Researcher: The target is a DUF465 domain-containing protein from Acidobacteriota, and the site is a surface formed by its helices.

Target sequence: MPESANGPDSGFRPLDKHAMDMSTADPVRDELLRTSQQFRDLVNQHAEHEKRLSELQHLSFPSDEEQNEETVLKRQKLAIKDEIYAMMHHAQAGH

Starting nanobody, numbered sequentially along its chain: DVQLVESGGGLVQPGGSLRLSCAASESIRSINLMAWYRQGPGEQRELVAVINRTGIPTYADSVKGRFTISRDNAKNMVYLLMSNLRPEDTAVYYCNRLRRKPWGQGTQVTVSS

In silico complex, binder last:
Amino acid sequence: MPESANGPDSGFRPLDKHAMDMSTADPVRDELLRTSQQFRDLVNQHAEHEKRLSELQHLSFPSDEEQNEETVLKRQKLAIKDEIYAMMHHAQAGH
Amino acid sequence: DVQLVESGGGLVQPGGSLRLSCAASESIRSINLMAWYRQGPGEQRELVAVINRTGIPTYADSVKGRFTISRDNAKNMVYLLMSNLRPEDTAVYYCNRLRRKPWGQGTQVTVSS
Repeated sequence: MPESANGPDSGFRPLDKHAMDMSTADPVRDELLRTSQQFRDLVNQHAEHEKRLSELQHLSFPSDEEQNEETVLKRQKLAIKDEIYAMMHHAQAGH
Repeated sequence: DVQLVESGGGLVQPGGSLRLSCAASESIRSINLMAWYRQGPGEQRELVAVINRTGIPTYADSVKGRFTISRDNAKNMVYLLMSNLRPEDTAVYYCNRLRRKPWGQGTQVTVSS
């Protein structure tokens, strides 16, 4: 039987949760930023993709190439975010 | 202007593996998104895999779990390791920058059934 554990804090919205996960101060994230070049590279790459996506999303009449780039960058940004969270989760579980 | 040359195609049985190579004529270090595409007989060209400047890949759903894209910036190479190949993977495979035309010659992959 699944364990029933309900917290009063479970009412947050997905969009707010998504944004907080990437930019919220977190001791594990801060430690990984100090100690892992791999982690820093991922965070920088995520920021680069966000910047380029913002530029593309402000275009009034994007070309087919720009639309394709936007789609690819959205998938890439998600993949990078997943790897960042995997590293953070591993660091929490291991030490 | 970067020249990209695909190689490594061939005839393979279903379930087999191939590694495709893409050789660049100049540094790819500054090129953010490199990609493999394919075009089967009578089909439109489709995106297969993309890899960014630091090595994070994304894949078309049809190849996820079977194909691995990688890049070696020091050697100016991009690779596509294809495993568990199926007849429907038969196509000409092309390497390109995501935002770039024209296309190279491609490399033929034929999975015999």

How do they meet?

Modeller: Every structure and binding outcome here comes from computation, not experiment. The binder's CDR2 lies across target Gln45 and the stretch from Val72 to Ile80. CDR1 also reaches target Gln45, CDR3 meets Arg52 and Glu69, and the framework touches Val72 and Arg75. Each variant is compared with the working design, the best so far.

Researcher: What does the binder replacement Val50Phe do in CDR2?

Modeller: It is expected to reduce affinity. Valine rests against target Val72, and a phenyl ring may be too bulky there, though the variant has no reliable pose to confirm that.

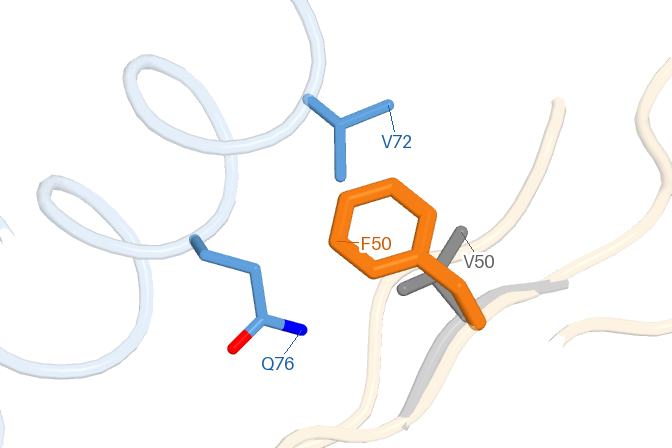
Val50Phe is overlaid on the earlier pose near target Val72 and Gln76, with the old side chain gray, the new one orange and target residues blue. Throughout, dashed lines are the polar contacts of just the one model drawn; the description keeps to bonds found in a majority of the models.

Researcher: And Asn32Gln, in CDR1?

Modeller: Predicted affinity is about the same, so the starting design stays. Asparagine hydrogen-bonds to target Gln45. Glutamine offers the same amide on a longer arm, but its placement is uncertain.

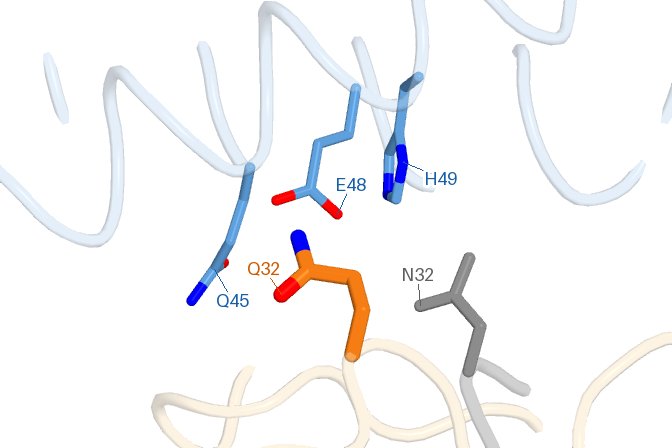
Asn32Gln is shown with target Gln45, Glu48 and His49.

Researcher: What about Leu33Val in CDR1 with Thr58Ala in CDR2?

Modeller: The modelled interaction gets much stronger, and this becomes the working design. Position 33 only grazes the target either way. Alanine gives up threonine's hydrogen bond to target Gln76, but still sits against Arg75 and Gln76 and adds Val72. Framework Gln44 and Leu47 gain contact with target Glu65 and Glu69, respectively. Smaller side chains may let the binder settle closer, but neither replacement can be credited alone.

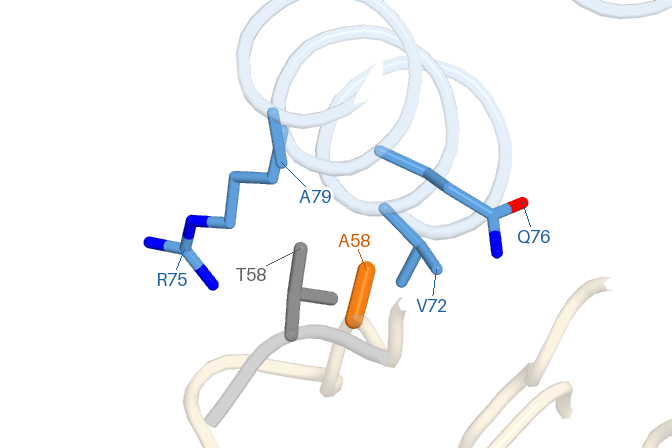
Thr58Ala is shown with target Val72, Arg75, Gln76 and Ala79.

Researcher: How does Asn52Val in CDR2 fare with Arg99Phe in CDR3?

Modeller: The pair is expected to reduce affinity sharply. Binder Asn52 hydrogen-bonds to target Gln45, while binder Arg99 forms a salt bridge with target Glu69. Neither hydrophobic replacement can make those bonds, a plausible cause, though no dependable pose emerges.

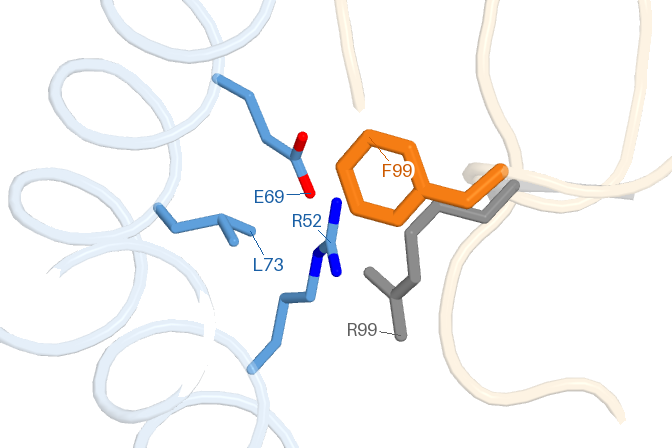
Arg99Phe is shown with target Arg52, Glu69 and Leu73.

Researcher: And Val50Thr with Arg99Glu?

Modeller: The modelled interaction gets much weaker. Binder Val50 now lies against target Val72 and Gln76, and threonine makes that position more polar. Glutamate might suit target Arg52, but it could repel Glu69, the old salt-bridge partner. The geometry is unresolved, so this is inference.

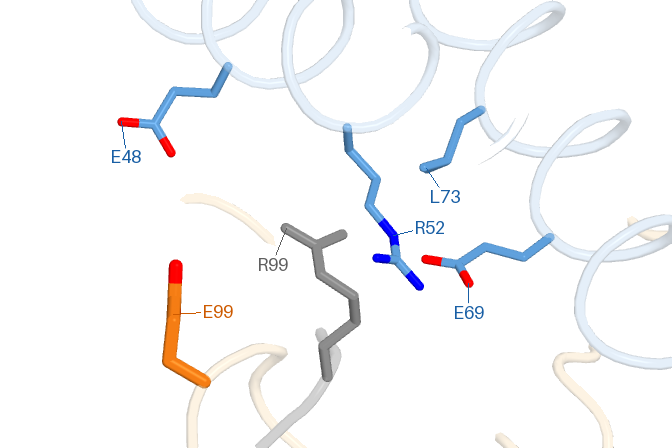
Arg99Glu is overlaid on the earlier pose near target Glu48, Arg52, Glu69 and Leu73.

Researcher: What happens with Leu98Phe, in CDR3?

Modeller: It is expected to reduce affinity greatly. Leucine only brushes target His49 and Leu73, and the variant cannot be placed reliably, so the contacts do not explain the loss.

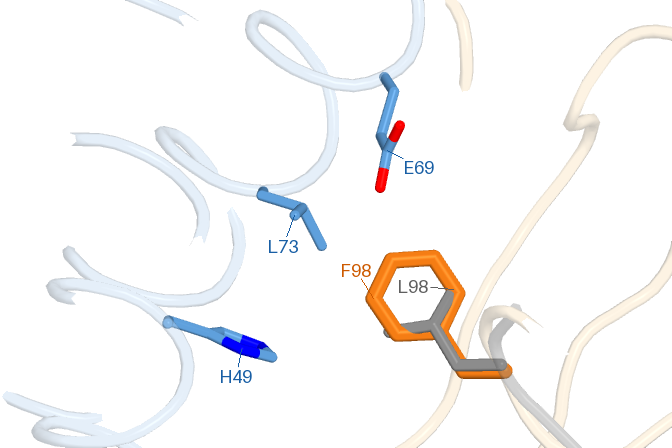
Leu98Phe is overlaid on the earlier pose near target His49, Glu69 and Leu73.

Researcher: What of Ile51Gln and Ala58Ser, both in CDR2?

Modeller: Together they make the modelled interaction far weaker. Position 51 stays marginal. Serine gains a hydrogen bond to target Gln76 but loses alanine's packing against Val72 and Arg75. Binder Val50 and Ile56 also part from target Val72 and Ile80, suggesting that the new bond cannot repay the lost packing.

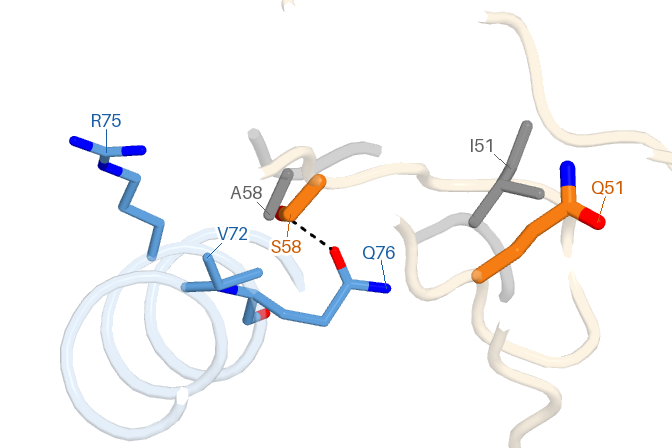
Ala58Ser and Ile51Gln are shown with target Val72, Arg75 and Gln76.

Researcher: And Val50Ser with Arg99Glu?

Modeller: The modelled interaction gets weaker. Serine trades valine's packing for a hydrogen bond to target Gln76, and glutamate faces the like charge of target Glu69 where the salt bridge was. The binder also shifts and rearranges its framework contacts, so the cause is hard to assign.

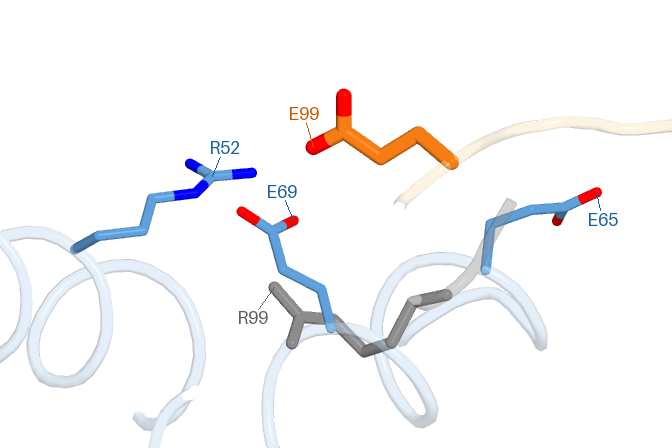
Arg99Glu is shown near target Arg52, Glu65 and Glu69, with the old binder overlaid on the new pose.

Researcher: How about Asn52Asp with Arg53Lys, in CDR2?

Modeller: These are expected to reduce affinity substantially. In the working design, binder Asn52 bonds to target Gln45 and binder Arg53 pairs with target Asp41. Lysine keeps the positive charge, whereas aspartate adds a negative one and cannot donate a side-chain hydrogen bond. That makes aspartate the likelier cause, though there is no trustworthy pose.

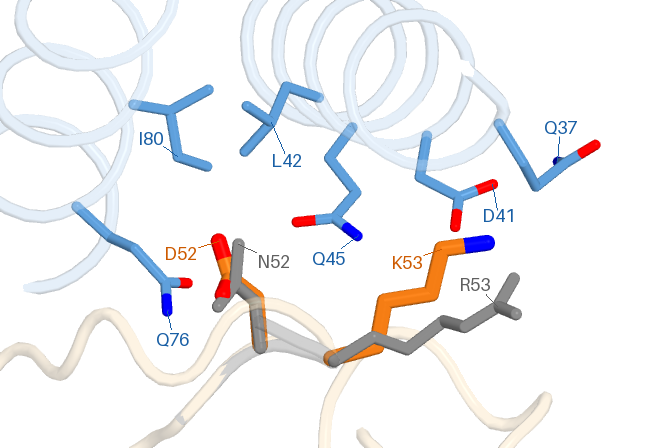
Asn52Asp and Arg53Lys are overlaid on the earlier pose near target Asp41, Leu42, Gln45 and Gln76.

Researcher: What does Asn32Gln do alongside Val33Ile?

Modeller: The pair is expected to enhance affinity greatly, and both enter the working design. Where asparagine now only rests against target Gln45, glutamine packs against and hydrogen-bonds to Asp41 and Gln45, probably through its longer reach. Isoleucine makes only glancing contact. Asn32Gln alone is neutral in the starting design, so the gain may depend on isoleucine or the earlier changes.

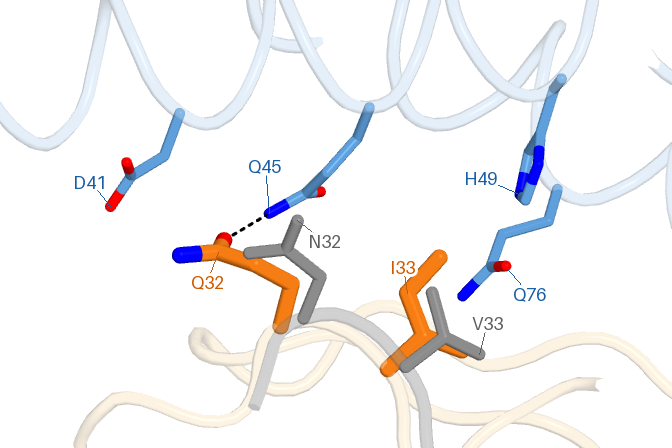
Asn32Gln and Val33Ile are shown with target Asp41, Gln45, His49 and Gln76.

Researcher: And Thr54Asn, in CDR2?

Modeller: The modelled interaction is essentially unchanged, and threonine stays. Contact moves from target Gln38 to Leu42, apparently an even trade.

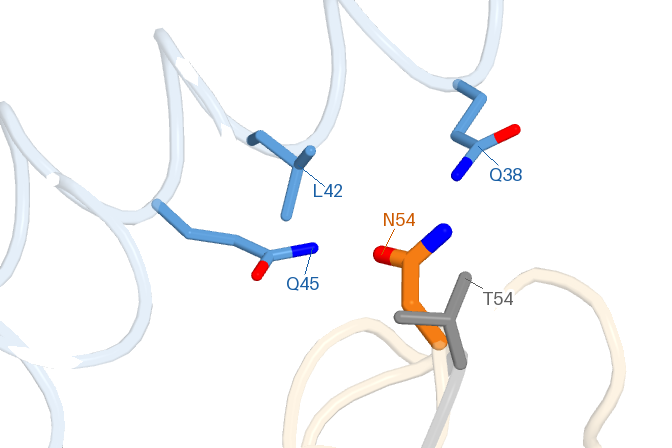
Thr54Asn is shown with target Gln38, Leu42 and Gln45.

Researcher: What about Tyr59Lys in CDR2 with Leu98Ile in CDR3?

Modeller: This variant is expected to reduce affinity. Position 59 keeps its backbone hydrogen bond to target Arg75, and position 98 still skims target His49 and Leu73. The contacts leave the loss unexplained.

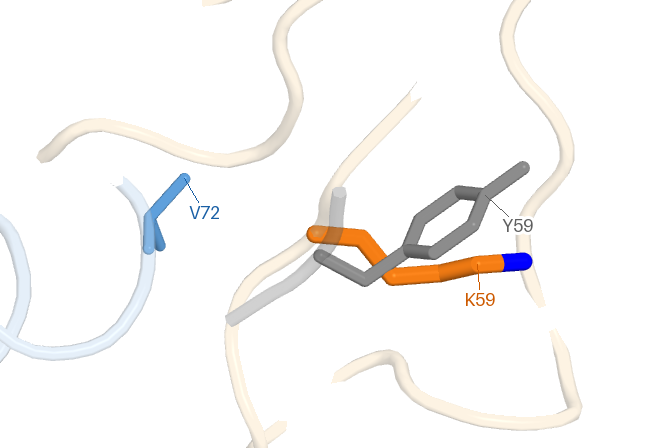
Tyr59Lys is shown with target Val72.

Researcher: What does Arg99Leu do by itself?

Modeller: The modelled interaction becomes much weaker. Arginine lies against target Arg52 despite their shared charge, and pairs with Glu69. Leucine removes the repulsion but also the salt bridge, which suggests the bridge matters more. Where leucine would sit is unclear.

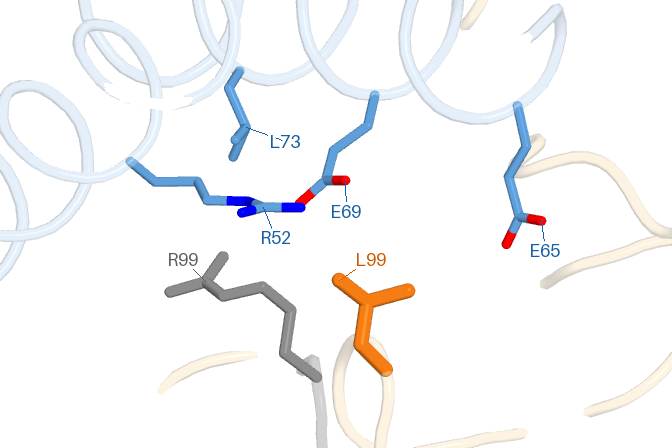
Arg99Leu is shown with target Arg52, Glu65, Glu69 and Leu73.

Researcher: And Tyr59His with Arg99Phe?

Modeller: They are expected to reduce affinity steeply. Histidine could in principle keep the backbone bond to target Arg75, but phenylalanine cannot pair with target Glu69. That fits the other replacements at 99, although the pose is uncertain and histidine may contribute.

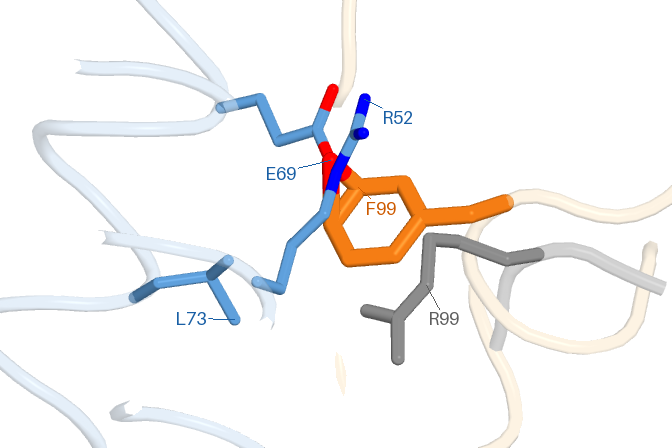
Arg99Phe is shown with target Arg52, Glu69 and Leu73.

Researcher: How do Gln32Asn and Thr54Asn fare together?

Modeller: The modelled interaction gets far weaker. The shorter amide at 32 leaves target Asp41 and Gln45 to bond with Glu48, while binder Asn54 touches target Leu42 and bonds to Gln45. Framework Gln44 loses target Glu65. Since Thr54Asn alone is neutral, shortening residue 32 is the likely cause.

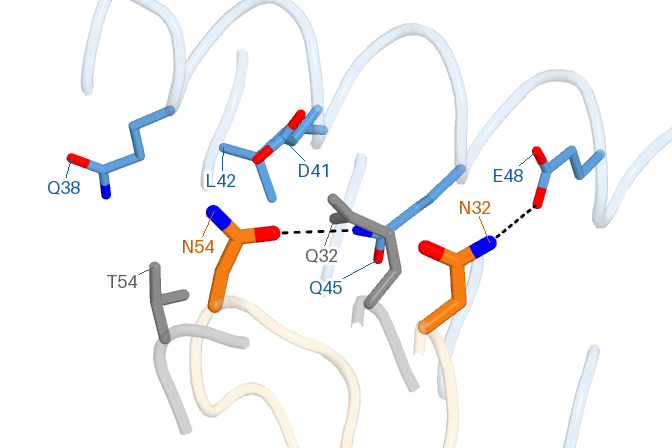
Gln32Asn and Thr54Asn are shown with target Gln38, Asp41, Leu42, Gln45 and Glu48.

Researcher: What about Asn52Ser?

Modeller: It is expected to reduce affinity. Asparagine both packs against and hydrogen-bonds to target Gln45, which serine hardly reaches. Polarity alone seems insufficient without the right length.

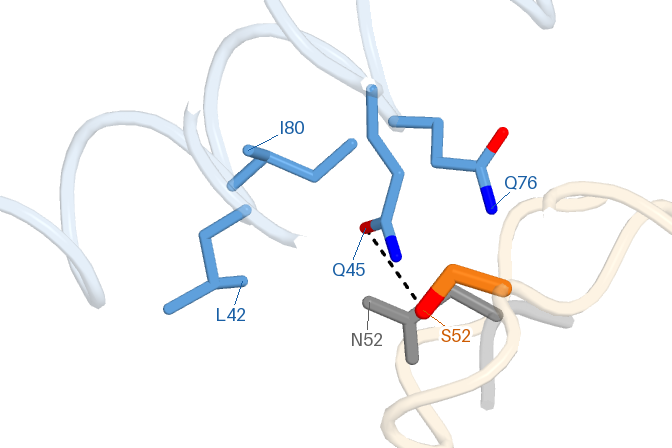
Asn52Ser is shown with target Leu42, Gln45, Gln76 and Ile80.

Researcher: And Asn52Tyr with Ile56Trp, in CDR2?

Modeller: The modelled interaction turns much weaker. Tyrosine touches target Gln45, His49 and Ile80, with its hydrogen bond going to His49. Tryptophan loses isoleucine's packing against target Ala79, Ile80 and Glu83, along with the backbone bond to Gln76. Binder Val50 loses its packing too, so the large rings may wedge the surfaces apart.

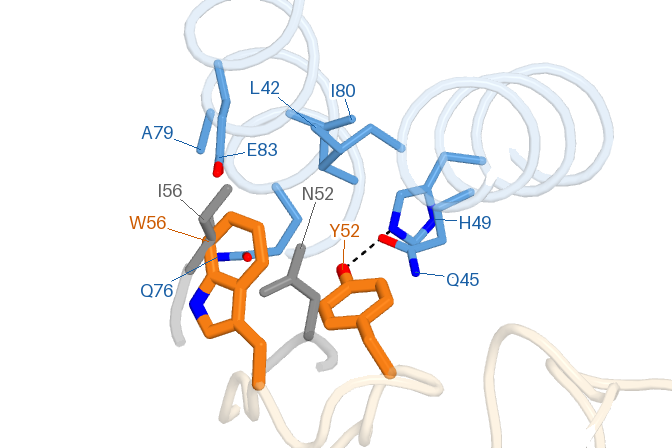
Asn52Tyr and Ile56Trp are shown with target Gln45, His49, Gln76, Ala79, Ile80 and Glu83.

Researcher: What happens with Gln32Asn and Ala58Asp?

Modeller: The combination is expected to reduce affinity heavily. Aspartate gains a salt bridge with target Arg75 but stops packing against Gln76, and asparagine bonds to target Gln45 and His49 but loses Asp41. The binder shifts, giving up framework contacts with target Glu65, Asn68 and Glu69. The new polar contacts apparently do not compensate.

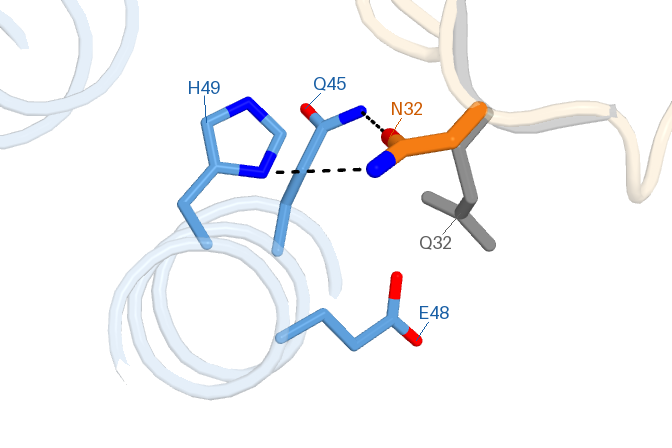
Gln32Asn is shown near target Gln45, Glu48 and His49, with the old binder overlaid on the new pose.

Researcher: And Arg53Lys alone?

Modeller: The modelled interaction gets stronger, and lysine joins the working design. It keeps the salt bridge with target Asp41 and now packs against that residue too, perhaps because its smaller charged tip fits closer. This also supports suspecting aspartate in the earlier pairing with Asn52Asp, although the background differs.

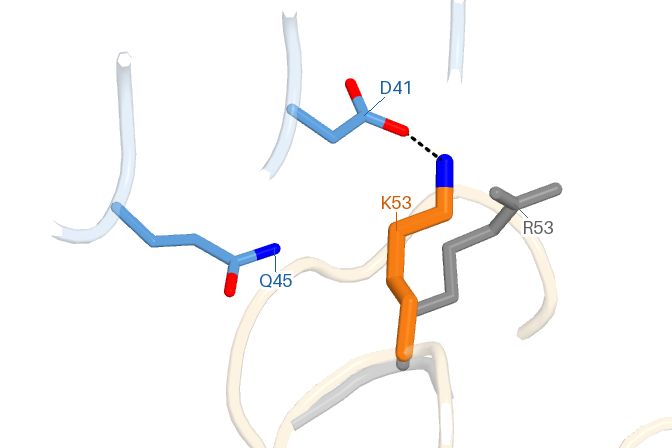
Arg53Lys is shown with target Asp41 and Gln45.

Researcher: Which design comes out best overall?

Modeller: The one carrying Asn32Gln, Leu33Ile, Arg53Lys and Thr58Ala relative to the start. Its predicted interaction is much stronger than the starting design's, and its interface is modelled with confidence.

Final sequence: DVQLVESGGGLVQPGGSLRLSCAASESIRSIQIMAWYRQGPGEQRELVAVINKTGIPAYADSVKGRFTISRDNAKNMVYLLMSNLRPEDTAVYYCNRLRRKPWGQGTQVTVSS

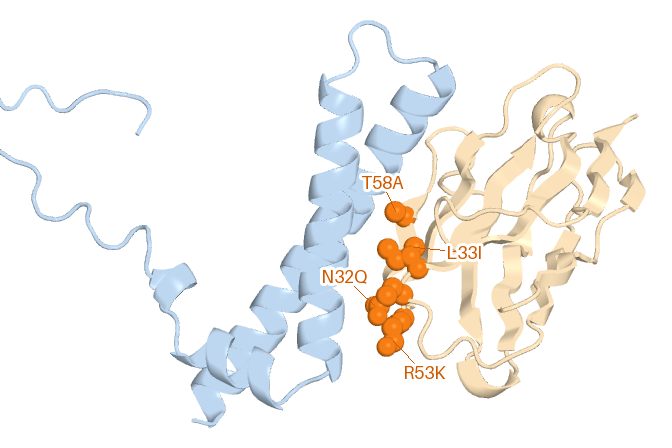
The whole final complex shows the target in pale blue and the binder in pale orange, with side chains that differ from the start as orange spheres.

Researcher: What does this target want from a binder?

Modeller: Around target Asp41 and Gln45, the predictions favor polar side chains of well-matched length: glutamine at binder position 32, accompanied by isoleucine at 33, asparagine at 52 and lysine at 53. Position 54 accepts threonine or asparagine.

Along target Val72 to Glu83, they favor the compact nonpolar side chains of binder Val50, Ile56 and Ala58, with CDR2 backbone bonds to target Arg75 and Gln76. Much of that evidence comes from paired replacements. They also favor keeping binder Arg99 opposite target Glu69, while framework Gln44, Leu47 and Asp61 extend the interface, the last through a salt bridge with target Arg75.

The predictions disfavor variants with aromatic rings at binder positions 50, 52, 56 or 98, polar groups at 50 or 58, or a hydrophobic or acidic residue at 99. A new hydrogen bond or salt bridge does not appear to pay here when the surrounding packing is lost.